The target is a CinA family protein from Treponema phagedenis, or possibly one domain of it. Its binding site combines helical residues, parts of a strand and an exposed loop.

Target sequence: MMTNAEKVFKALKRQNKMLITAESLTGGLIAEKITEISGASDVLWGAFVVYNPEAKQKLLGISSSFLKTYGIVSEETAKKMAENALKKIGDCNKKLAYAIGITGIAGPTGGTPDTPVGTVCIGIAEKAGDTIIVKTKIEVFSGSRNEIREKAAETALSLLSKYLTEKK

The binder is an antibody Fv, numbered sequentially along each chain.

Starting sequences: VH: EVQLQQPGPVLVKPGASVRMSCKASGYIYPTPKSNWVKQSHGKSLEWIGIINLFIGDAKYNQKFKGKATLTVDTSSSTAYMELNSLTSEDSAVYYCTRSPPTDFGDFTMDYWGQGTSVTVSS VL: DVVLTQTPLSLPVNIGDQASISCKSTKSLLYGNGYNYLDWYLQKPGQSPQLLIYLASNRESGVPDRFSGSGSGTDFTLKISRVEAEDLGVYYCFQRVYTKTFGSGTKLEIK

In silico complex, binder last:
């Protein structure tokens, strides 16, 4: 059975398009899973690991006021991470069309009742001409810190795979 | 600061639906989340649900699933609540509220609209 | 399901009296991060509710220091050290660990 990374790889390869990731709690796991596949350079442009809030500001231009308003872990922030990863690269690569933004609480601490441990927000962005379309998803995963990080990366790849195959 | 504008009193017939708005005004930056609260005459307050004004997804108190539908117009940052299949038990004041952007990560309801009075009568 | 039971339901006072309102929860509101997610609201006659206390003991901006909140877990108290006329109305506790729920209310009124 194909992994979610393999499904994403094949779909991007068929479209002749590339992906960029903007990862927080996953620490690069999404990009890592793609790079396990021979030929990954055809589909993976690169990745931002924007773990600290300051990194989100400095590397992706997400203002401190935005993060205070919407929170570091939110669908709004996951959307902005994906959007700004694409915007940062601009038109220098015509194949770059997709981004994943992901932020969440891997635990074991850091949750609140409204944003418990295991909360993960995912943004899937696509360049559509001069605009960027973004879909978001929020999930609450159970498990240890590393189980949550793994589930987050797999879910992001699954969502992107479905997005890429549902384009009609 | 934030001013939450809700429409004035409405009188509706049983079985009908009503849709009410909640507009933030006097603000350059819209509030991130909006709650809805019901207050029946002589009764306590009931939390209905919350909607994310940026993304448009909503969460509901289970008691109000099927009765209330929360939506948002993200271009105007206007929140809406629709109540369907109205009965006399739906006669109440309905408040919209704000969950402020704070360093606490709090989703308190520190700012409230004036409420929309809904009266269901034949 | 969480139920917040307030006592008393009606609290007649004279201006200048101390007032104390209890809120009991059927489940602990002390979350794993060490905070109690219990807030207090006041609804003055003819007005919308206003936030007084959040996270059990923190006064909202602009709330006079005669208001204090205390308690942890399942038992919480709101105290008013010297009641003023502007303090009259209905007080509600509110929890947000579970499905958000208001208490039954306590009416603070003149004797």
């Amino acid at each position: 059975m194909m992994t979610n990374a393999e499904k994403v790889f094949k779909a991007l390869k068929r479209q002749n398009k590339m992906l960029i990731t903007a990862e927080s709690l996953t620490g690069g796991l999404i990009a890592e899973k793609i790079t396990e596949i021979s030929g990954a350079s055809d589909v993976l442009w690169g990745a931002f690991v924007v773990y600290n809030p300051e990194a989100k500001q400095k590397l992706l231009g997400i203002s401190s006021s935005f993060l205070k308003t919407y929170g570091i872990v939110s669908e709004e922030t996951a959307k902005k991470m994906a959007e700004n990863a694409l915007k940062k690269i601009g038109d220098c690569n015509k194949k770059l069309a997709y981004a994943i933004g992901i932020t969440g609480i891997a635990g074991p601490t850091g949750g609140t009742p409204d944003t418990p441990v295991g909360t993960v927000c995912i943004g899937i962005a696509e360049k559509a001409g001069d605009t960027i379309i973004v879909k978001t998803k929020i999930e609450v995963f159970s498990g240890s810190r590393n189980e949550i990080r793994e589930k987050a990366a797999e879910t992001a790849l699954s969502l992107l795979s479905k997005y890429l195959t549902e384009k009609k | 600061e934030v001013q939450l504008q809700q429409p004035g009193p409405v009188l509706v017939k049983p079985g009908a639906s009503v849709r009410m708005s909640c507009k933030a005004s006097g603000y350059i930056y819209p509030t991130p989340k909006s709650n809805w609260v019901k207050q029946s005459h002589g009764k306590s307050l009931e939390w209905i649900g919350i909607i994310n004004l940026f993304i448009g997804d909503a969460k509901y108190n289970q008691k109000f699933k099927g009765k209330a539908t929360l939506t948002v117009d993200t271009s105007s940052s206007t929140a809406y609540m629709e109540l369907n299949s109205l009965t006399s038990e739906d006669s109440a004041v309905y408040y919209c509220t704000r969950s402020p952007p704070t360093d606490f990560g709090d989703f308190t309801m520190d700012y409230w609209g004036q409420g929309t009075s809904v009266t269901v009568s034949s | 399901d969480v139920v917040l039971t307030q006592t008393p339901l009606s609290l007649p006072v004279n201006i200048g009296d101390q007032a104390s309102i209890s809120c009991k929860s059927t489940k602990s509101l002390l979350y794993g991060n060490g905070y109690n997610y219990l807030d207090w609201y006041l609804q003055k006659p003819g007005q919308s509710p206003q936030l007084l206390i959040y996270l059990a003991s923190n006064r909202e901006s602009g709330v006079p220091d005669r208001f204090s909140g205390s308690g942890s877990g399942t038992d919480f108290t709101l105290k008013i050290s010297r009641v003023e006329a502007e303090d009259l109305g209905v007080y509600y506790c509110f929890q947000r660990v579970y499905t958000k729920t208001f208490g039954s209310g306590t009416k603070l009124e003149i004797k």

The heavy chain meets the helical part of the site. Heavy Pro32 and Phe54 rest on target Tyr70, Pro101 on target Thr69, and Asn52 hydrogen-bonds to target Glu76. The target loop from Gly111 to Asp114 lies against light CDR-L1 and heavy Phe107. All structures and binding outcomes described here are computed, not measured.

## Design 1: light Y31E

Light Tyr31, in CDR-L1, lies against target Thr112 and Pro113 and hydrogen-bonds to the Thr112 backbone. Per the model, Y31E probably impairs recognition of the target severely. No reliable pose emerges. Aromatic rings stack well on proline, and a flexible, charged glutamate is presumably a poor substitute.

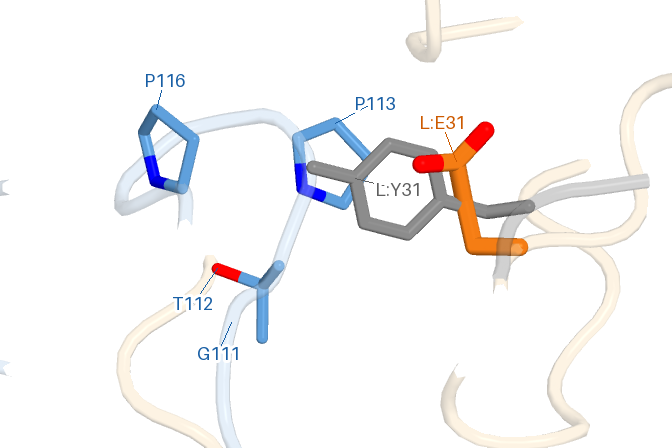
Light Y31E beside target Thr112 and Pro113, with the old side chain gray, the new one orange and target residues blue. These views use one predicted model apiece and draw its polar contacts as dashes; the description keeps to bonds found in a majority of the models.

## Design 2: heavy F54L, light Y37T/V97T

Heavy Phe54, in CDR-H2, contacts target Tyr70 and Glu76. Light Tyr37 rests on target Pro113, which light Val97 only grazes. Together, the mutations probably weaken predicted binding greatly. The complex cannot be modelled with confidence. Removing aromatic rings from both parts of the interface may be responsible, but the individual effects are inseparable.

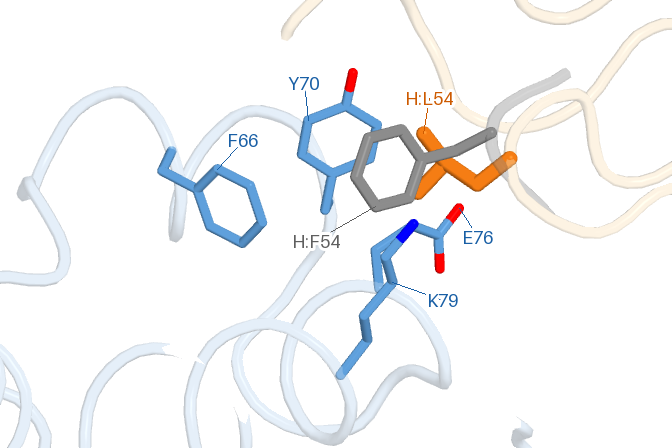
Heavy F54L, overlaid on the parent pose, near target Tyr70, Glu76 and Lys79.

## Design 3: heavy P32D/N52K, light Y31F

Heavy Pro32 touches target Tyr70, heavy Asn52 bonds to target Glu76, and light Tyr31 holds the target loop. The combination appears to impair predicted binding. Its pose is uncertain. Phenylalanine keeps the ring but lacks the hydroxyl, although with two new charges in the heavy chain, the loss cannot be assigned to that difference.

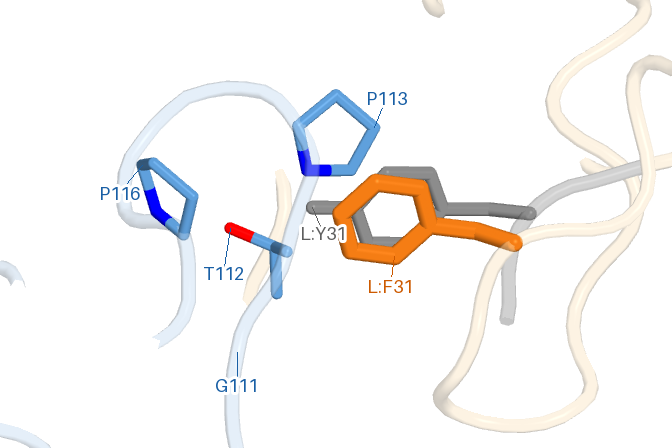
Light Y31F beside target Gly111, Thr112, Pro113 and Pro116.

## Design 4: heavy P32H, light Y31I/N33A

Heavy Pro32 on target Tyr70 and light Tyr31 on Thr112 and Pro113 change again, along with light Asn33, which brushes target Gly111 and Thr112. Per the model, recognition probably suffers greatly. No dependable structure results. Isoleucine and alanine cannot form side-chain hydrogen bonds to the loop, but the bulkier histidine could also contribute.

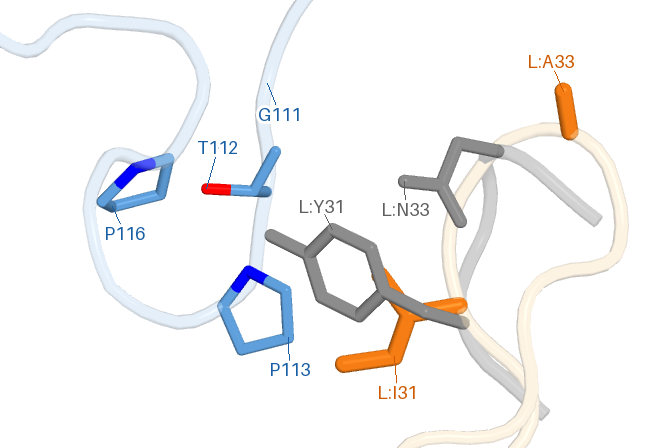
Light Y31I/N33A, overlaid on the parent pose, near target Gly111 to Pro113.

## Design 5: light Y31D

Aspartate replaces the tyrosine that covers target Thr112 and Pro113. Y31D probably causes a large drop in predicted binding. The binder's placement is unresolved. Like glutamate, aspartate likely offers too little nonpolar surface to the proline, and its reach is shorter still.

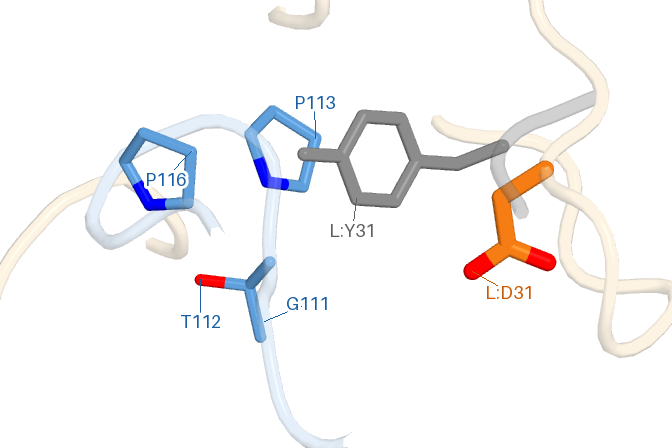
Light Y31D, overlaid on the parent pose, near target Thr112 and Pro113.

## Design 6: heavy D57L, light Y31M/R96L

Heavy Asp57, in CDR-H2, sits near the similarly charged target Glu75. Light Tyr31 contacts the target loop, and light Arg96 just reaches its Pro113. In the calculations, these mutations appear to impair binding severely. There is no trustworthy pose. Any relief from removing the aspartate may be outweighed by losing the tyrosine or arginine.

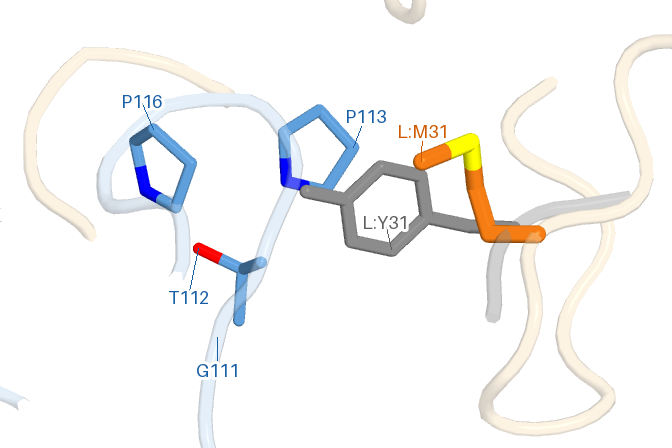
Light Y31M, overlaid on the parent pose, near target Thr112, Pro113 and Pro116.

## Design 7: light Y37L

Light Tyr37, also in CDR-L1, lies against target Pro113. Per the model, Y37L probably impairs recognition sharply. The docking becomes uncertain. Leucine is hydrophobic but shorter and branched, which suggests that the proline favors a broad, flat partner here too. This mutation also offers a possible explanation for design 2, which lacks the same ring.

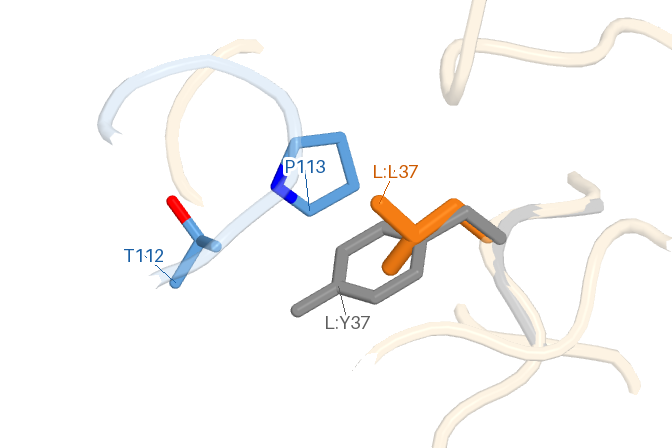
Light Y37L, overlaid on the parent pose, near target Thr112 and Pro113.

## Design 8: heavy D57R

Heavy Asp57 places a negative charge close to target Glu75. D57R probably improves predicted binding greatly. Arg57 forms a salt bridge with Glu75, lies along Glu75 and Ile138, and hydrogen-bonds to the target backbone at Thr136. The gain likely comes from turning repulsion into attraction with a side chain long enough to reach the strand as well. This design becomes the parent sequence.

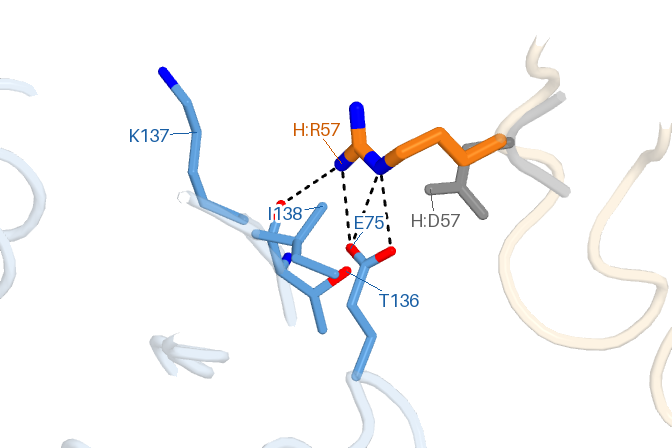
Heavy D57R among target Glu75, Thr136, Lys137 and Ile138.

## Design 9: heavy I55T

Heavy Ile55, in CDR-H2, rests against target Glu75 and Glu76. I55T appears to reduce predicted binding. Thr55 retains only the Glu75 contact, and heavy Arg57 no longer touches target Ile138. Glutamates have nonpolar stems beneath their charged tips, and the smaller, more polar threonine probably covers these less well.

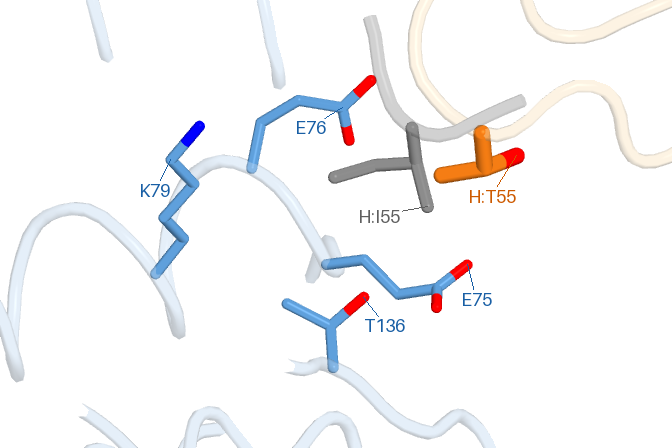
Heavy I55T near target Glu75, Glu76, Lys79 and Thr136.

## Design 10: heavy Y29T/I55K/P101L

Heavy Tyr29, in CDR-H1, has no persistent target contact. Ile55 touches target Glu75 and Glu76, and Pro101, in CDR-H3, touches target Thr69. Per the model, the three mutations probably enhance recognition, and they enter the parent sequence.

Thr29 still has no lasting contact, and Leu101 stays on Thr69. Lys55 hydrogen-bonds to the side chain and backbone of target Thr136, while heavy Phe54 trades target Tyr70 for Glu75 and Thr136. The bonds from heavy Asn52 to Glu76 and from heavy Arg57 to Thr136 disappear. These mixed changes do not reveal which mutation helps.

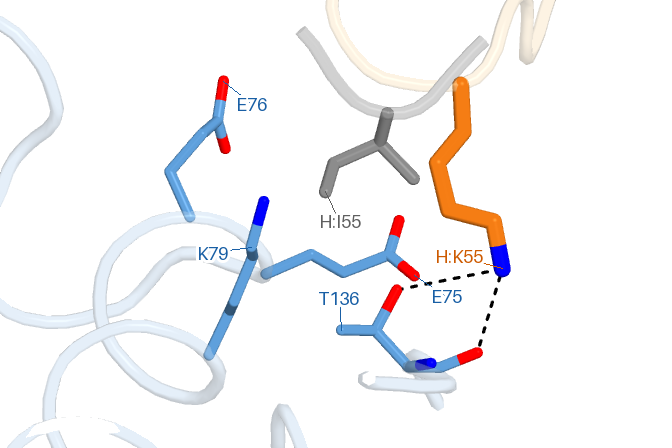
Heavy I55K near target Glu75, Glu76, Lys79 and Thr136.

## Design 11: heavy K55R/R57V, light Y31N

Heavy Lys55 bonds to target Thr136, heavy Arg57 pairs with Glu75 and touches Ile138, and light Tyr31 grips the target loop. Replacing all three probably impairs predicted binding severely. No convincing complex forms in the calculation. Valine cannot keep the salt bridge and asparagine has no ring, so either could plausibly account for the loss.

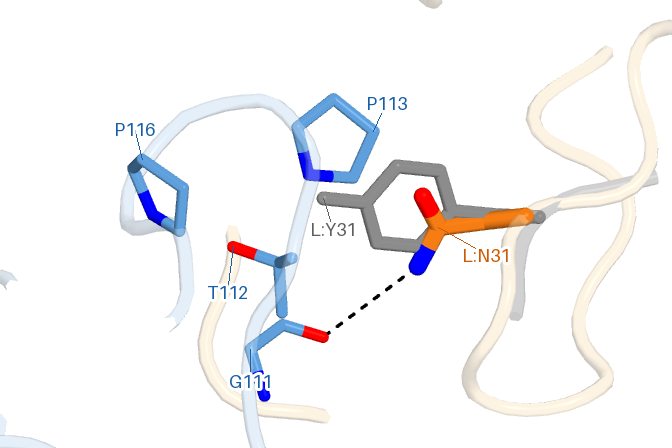
Light Y31N beside target Gly111, Thr112, Pro113 and Pro116.

## Design 12: light Y31L

Light Tyr31 supplies both packing on target Thr112 and Pro113 and a backbone hydrogen bond. Y31L appears to be very damaging to predicted binding. The pose is again unreliable. Since an uncharged replacement fares poorly too, negative charge alone is unlikely to explain designs 1 and 5. The missing ring and hydroxyl are common to all three.

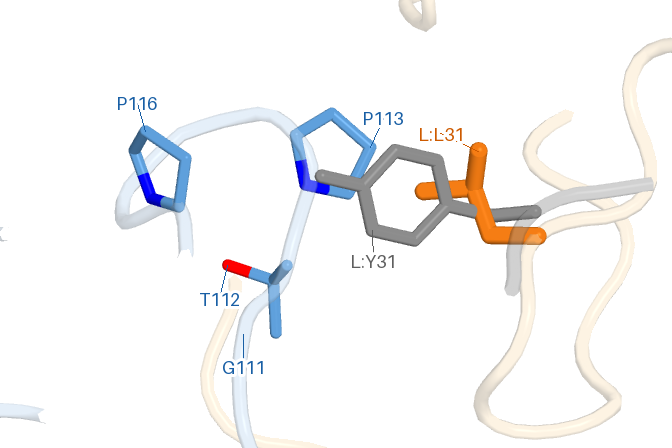
Light Y31L, overlaid on the parent pose, near target Thr112 and Pro113.

## Design 13: light Y31R

The same tyrosine on target Thr112 and Pro113 now becomes arginine. Per the model, Y31R probably impairs recognition profoundly. No orientation is well supported. Arginine has a planar tip, can donate hydrogen bonds and might be drawn to nearby target Asp114, yet these features seemingly cannot replace a rigid aromatic side chain.

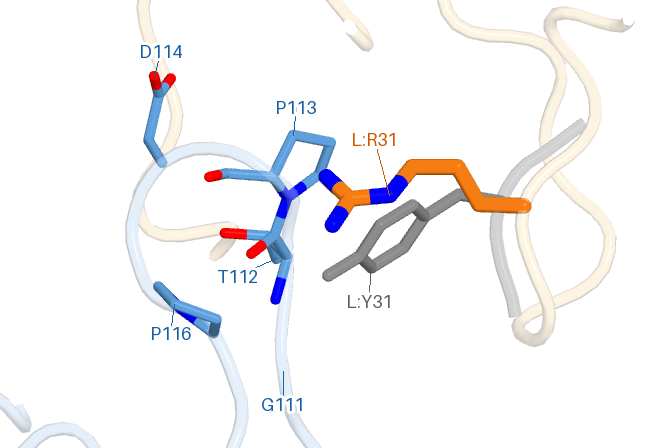
Light Y31R, overlaid on the parent pose, near target Thr112, Pro113 and Asp114.

## Design 14: heavy K55I

Heavy Lys55 hydrogen-bonds to target Thr136. Restoring isoleucine with K55I probably improves predicted binding, and the result becomes the parent sequence. Ile55 again covers target Glu75 and Glu76. Heavy Phe54 leaves Glu75 and Thr136 to return to Tyr70, Asn52 regains its bond to Glu76, and Arg57 its bond to the Thr136 backbone.

Isoleucine likely suits this position because it packs well while leaving its neighbors their partners. The gain in design 10 therefore seems to come from Y29T, P101L or both, despite the lysine.

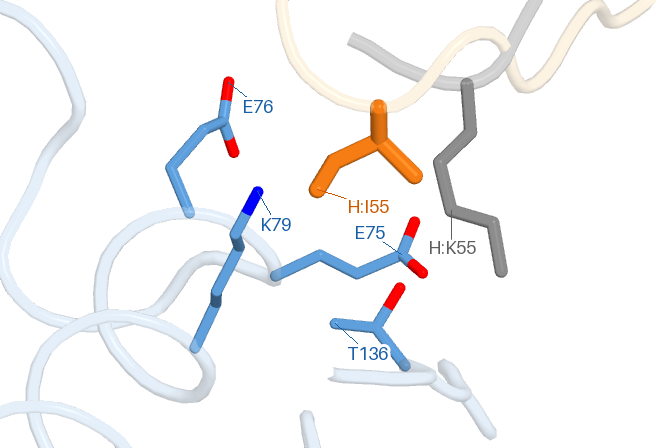
Heavy K55I near target Glu75, Glu76, Lys79 and Thr136.

## Design 15: light N33H

In the parent sequence, light Asn33 of CDR-L1 hydrogen-bonds to the backbone of target Gly111. N33H appears to impair predicted binding. His33 rests on target Thr109 instead, and light Tyr31 loses its bond to the Thr112 backbone. The larger ring may shift the two loops out of register, giving up directional bonds for a less useful contact.

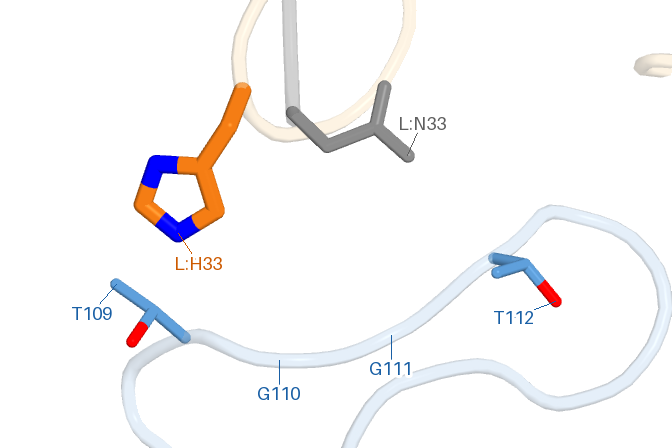
Light N33H beside target Thr109, Gly110, Gly111 and Thr112.

## Design 16: heavy R57L

Heavy Arg57 engages target Glu75, Ile138 and the Thr136 backbone. Per the model, R57L probably impairs recognition heavily. Leu57 makes only glancing contact with Glu75 and Ile138. Leucine avoids charge repulsion just as arginine does, so the benefit in design 8 likely depends on arginine's own charge, reach and hydrogen bonding.

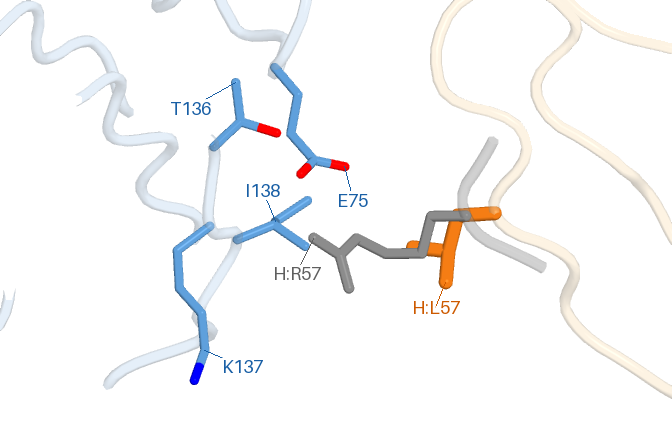
Heavy R57L among target Glu75, Thr136, Lys137 and Ile138.

## Design 17: heavy F54H

Heavy Phe54 now lies against target Tyr70, Glu76 and Lys79. F54H probably makes little difference to predicted binding, and the parent sequence is retained. His54 keeps only the Glu76 contact. The contacts do not explain this tolerance, though it suggests that a smaller, polar ring is sufficient here.

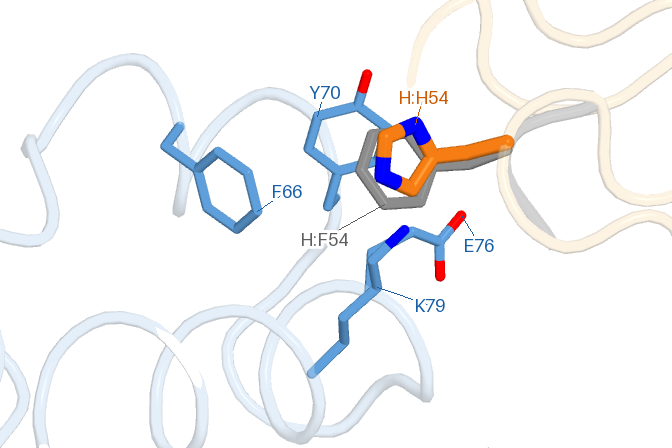
Heavy F54H among target Phe66, Tyr70, Glu76 and Lys79.

## The resulting design and its target

Design 14 is the best overall. It carries heavy Y29T/D57R/P101L with an unchanged light chain, has a confidently modelled interface, and is predicted to bind far better than the starting antibody.

Final sequences: VH: EVQLQQPGPVLVKPGASVRMSCKASGYITPTPKSNWVKQSHGKSLEWIGIINLFIGRAKYNQKFKGKATLTVDTSSSTAYMELNSLTSEDSAVYYCTRSPLTDFGDFTMDYWGQGTSVTVSS VL: DVVLTQTPLSLPVNIGDQASISCKSTKSLLYGNGYNYLDWYLQKPGQSPQLLIYLASNRESGVPDRFSGSGSGTDFTLKISRVEAEDLGVYYCFQRVYTKTFGSGTKLEIK

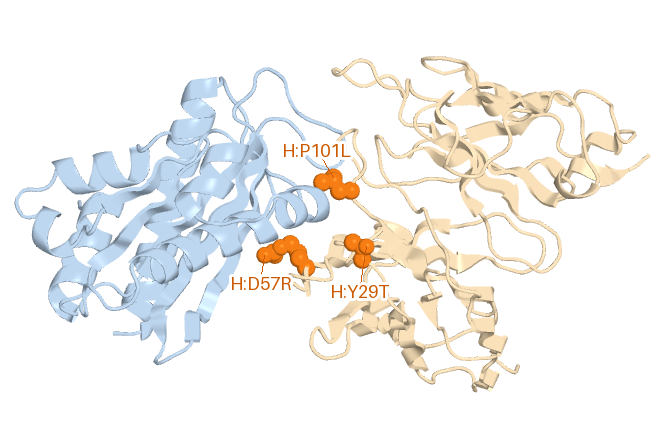
The whole final complex, with the target pale blue, the binder pale orange and side chains that differ from the start as orange spheres.

At the target's Gly111 to Pro113 loop, the predictions favor tyrosines at light 31 and 37 against the proline, with light Tyr31 and the compact Asn33 bonding to the backbone. Acidic, basic and aliphatic replacements at light 31 are all strongly disfavored, as is leucine at light 37, and histidine at light 33 is also unfavorable. Whether the ring at light 31 suffices without its hydroxyl remains open.

Around target Glu75 and Glu76, they favor arginine at heavy 57, pairing with Glu75 and reaching the strand, beside a nonpolar isoleucine at heavy 55. Heavy Asn52 supplies a hydrogen bond to Glu76, and heavy 54 accepts phenylalanine or histidine. Heavy Leu101, on target Thr69, and Thr29 are supported only as a pair. The choices to avoid are aspartate or leucine at heavy 57 and threonine or lysine at heavy 55, where even a positive charge beside the glutamates is predicted to do less than close nonpolar packing.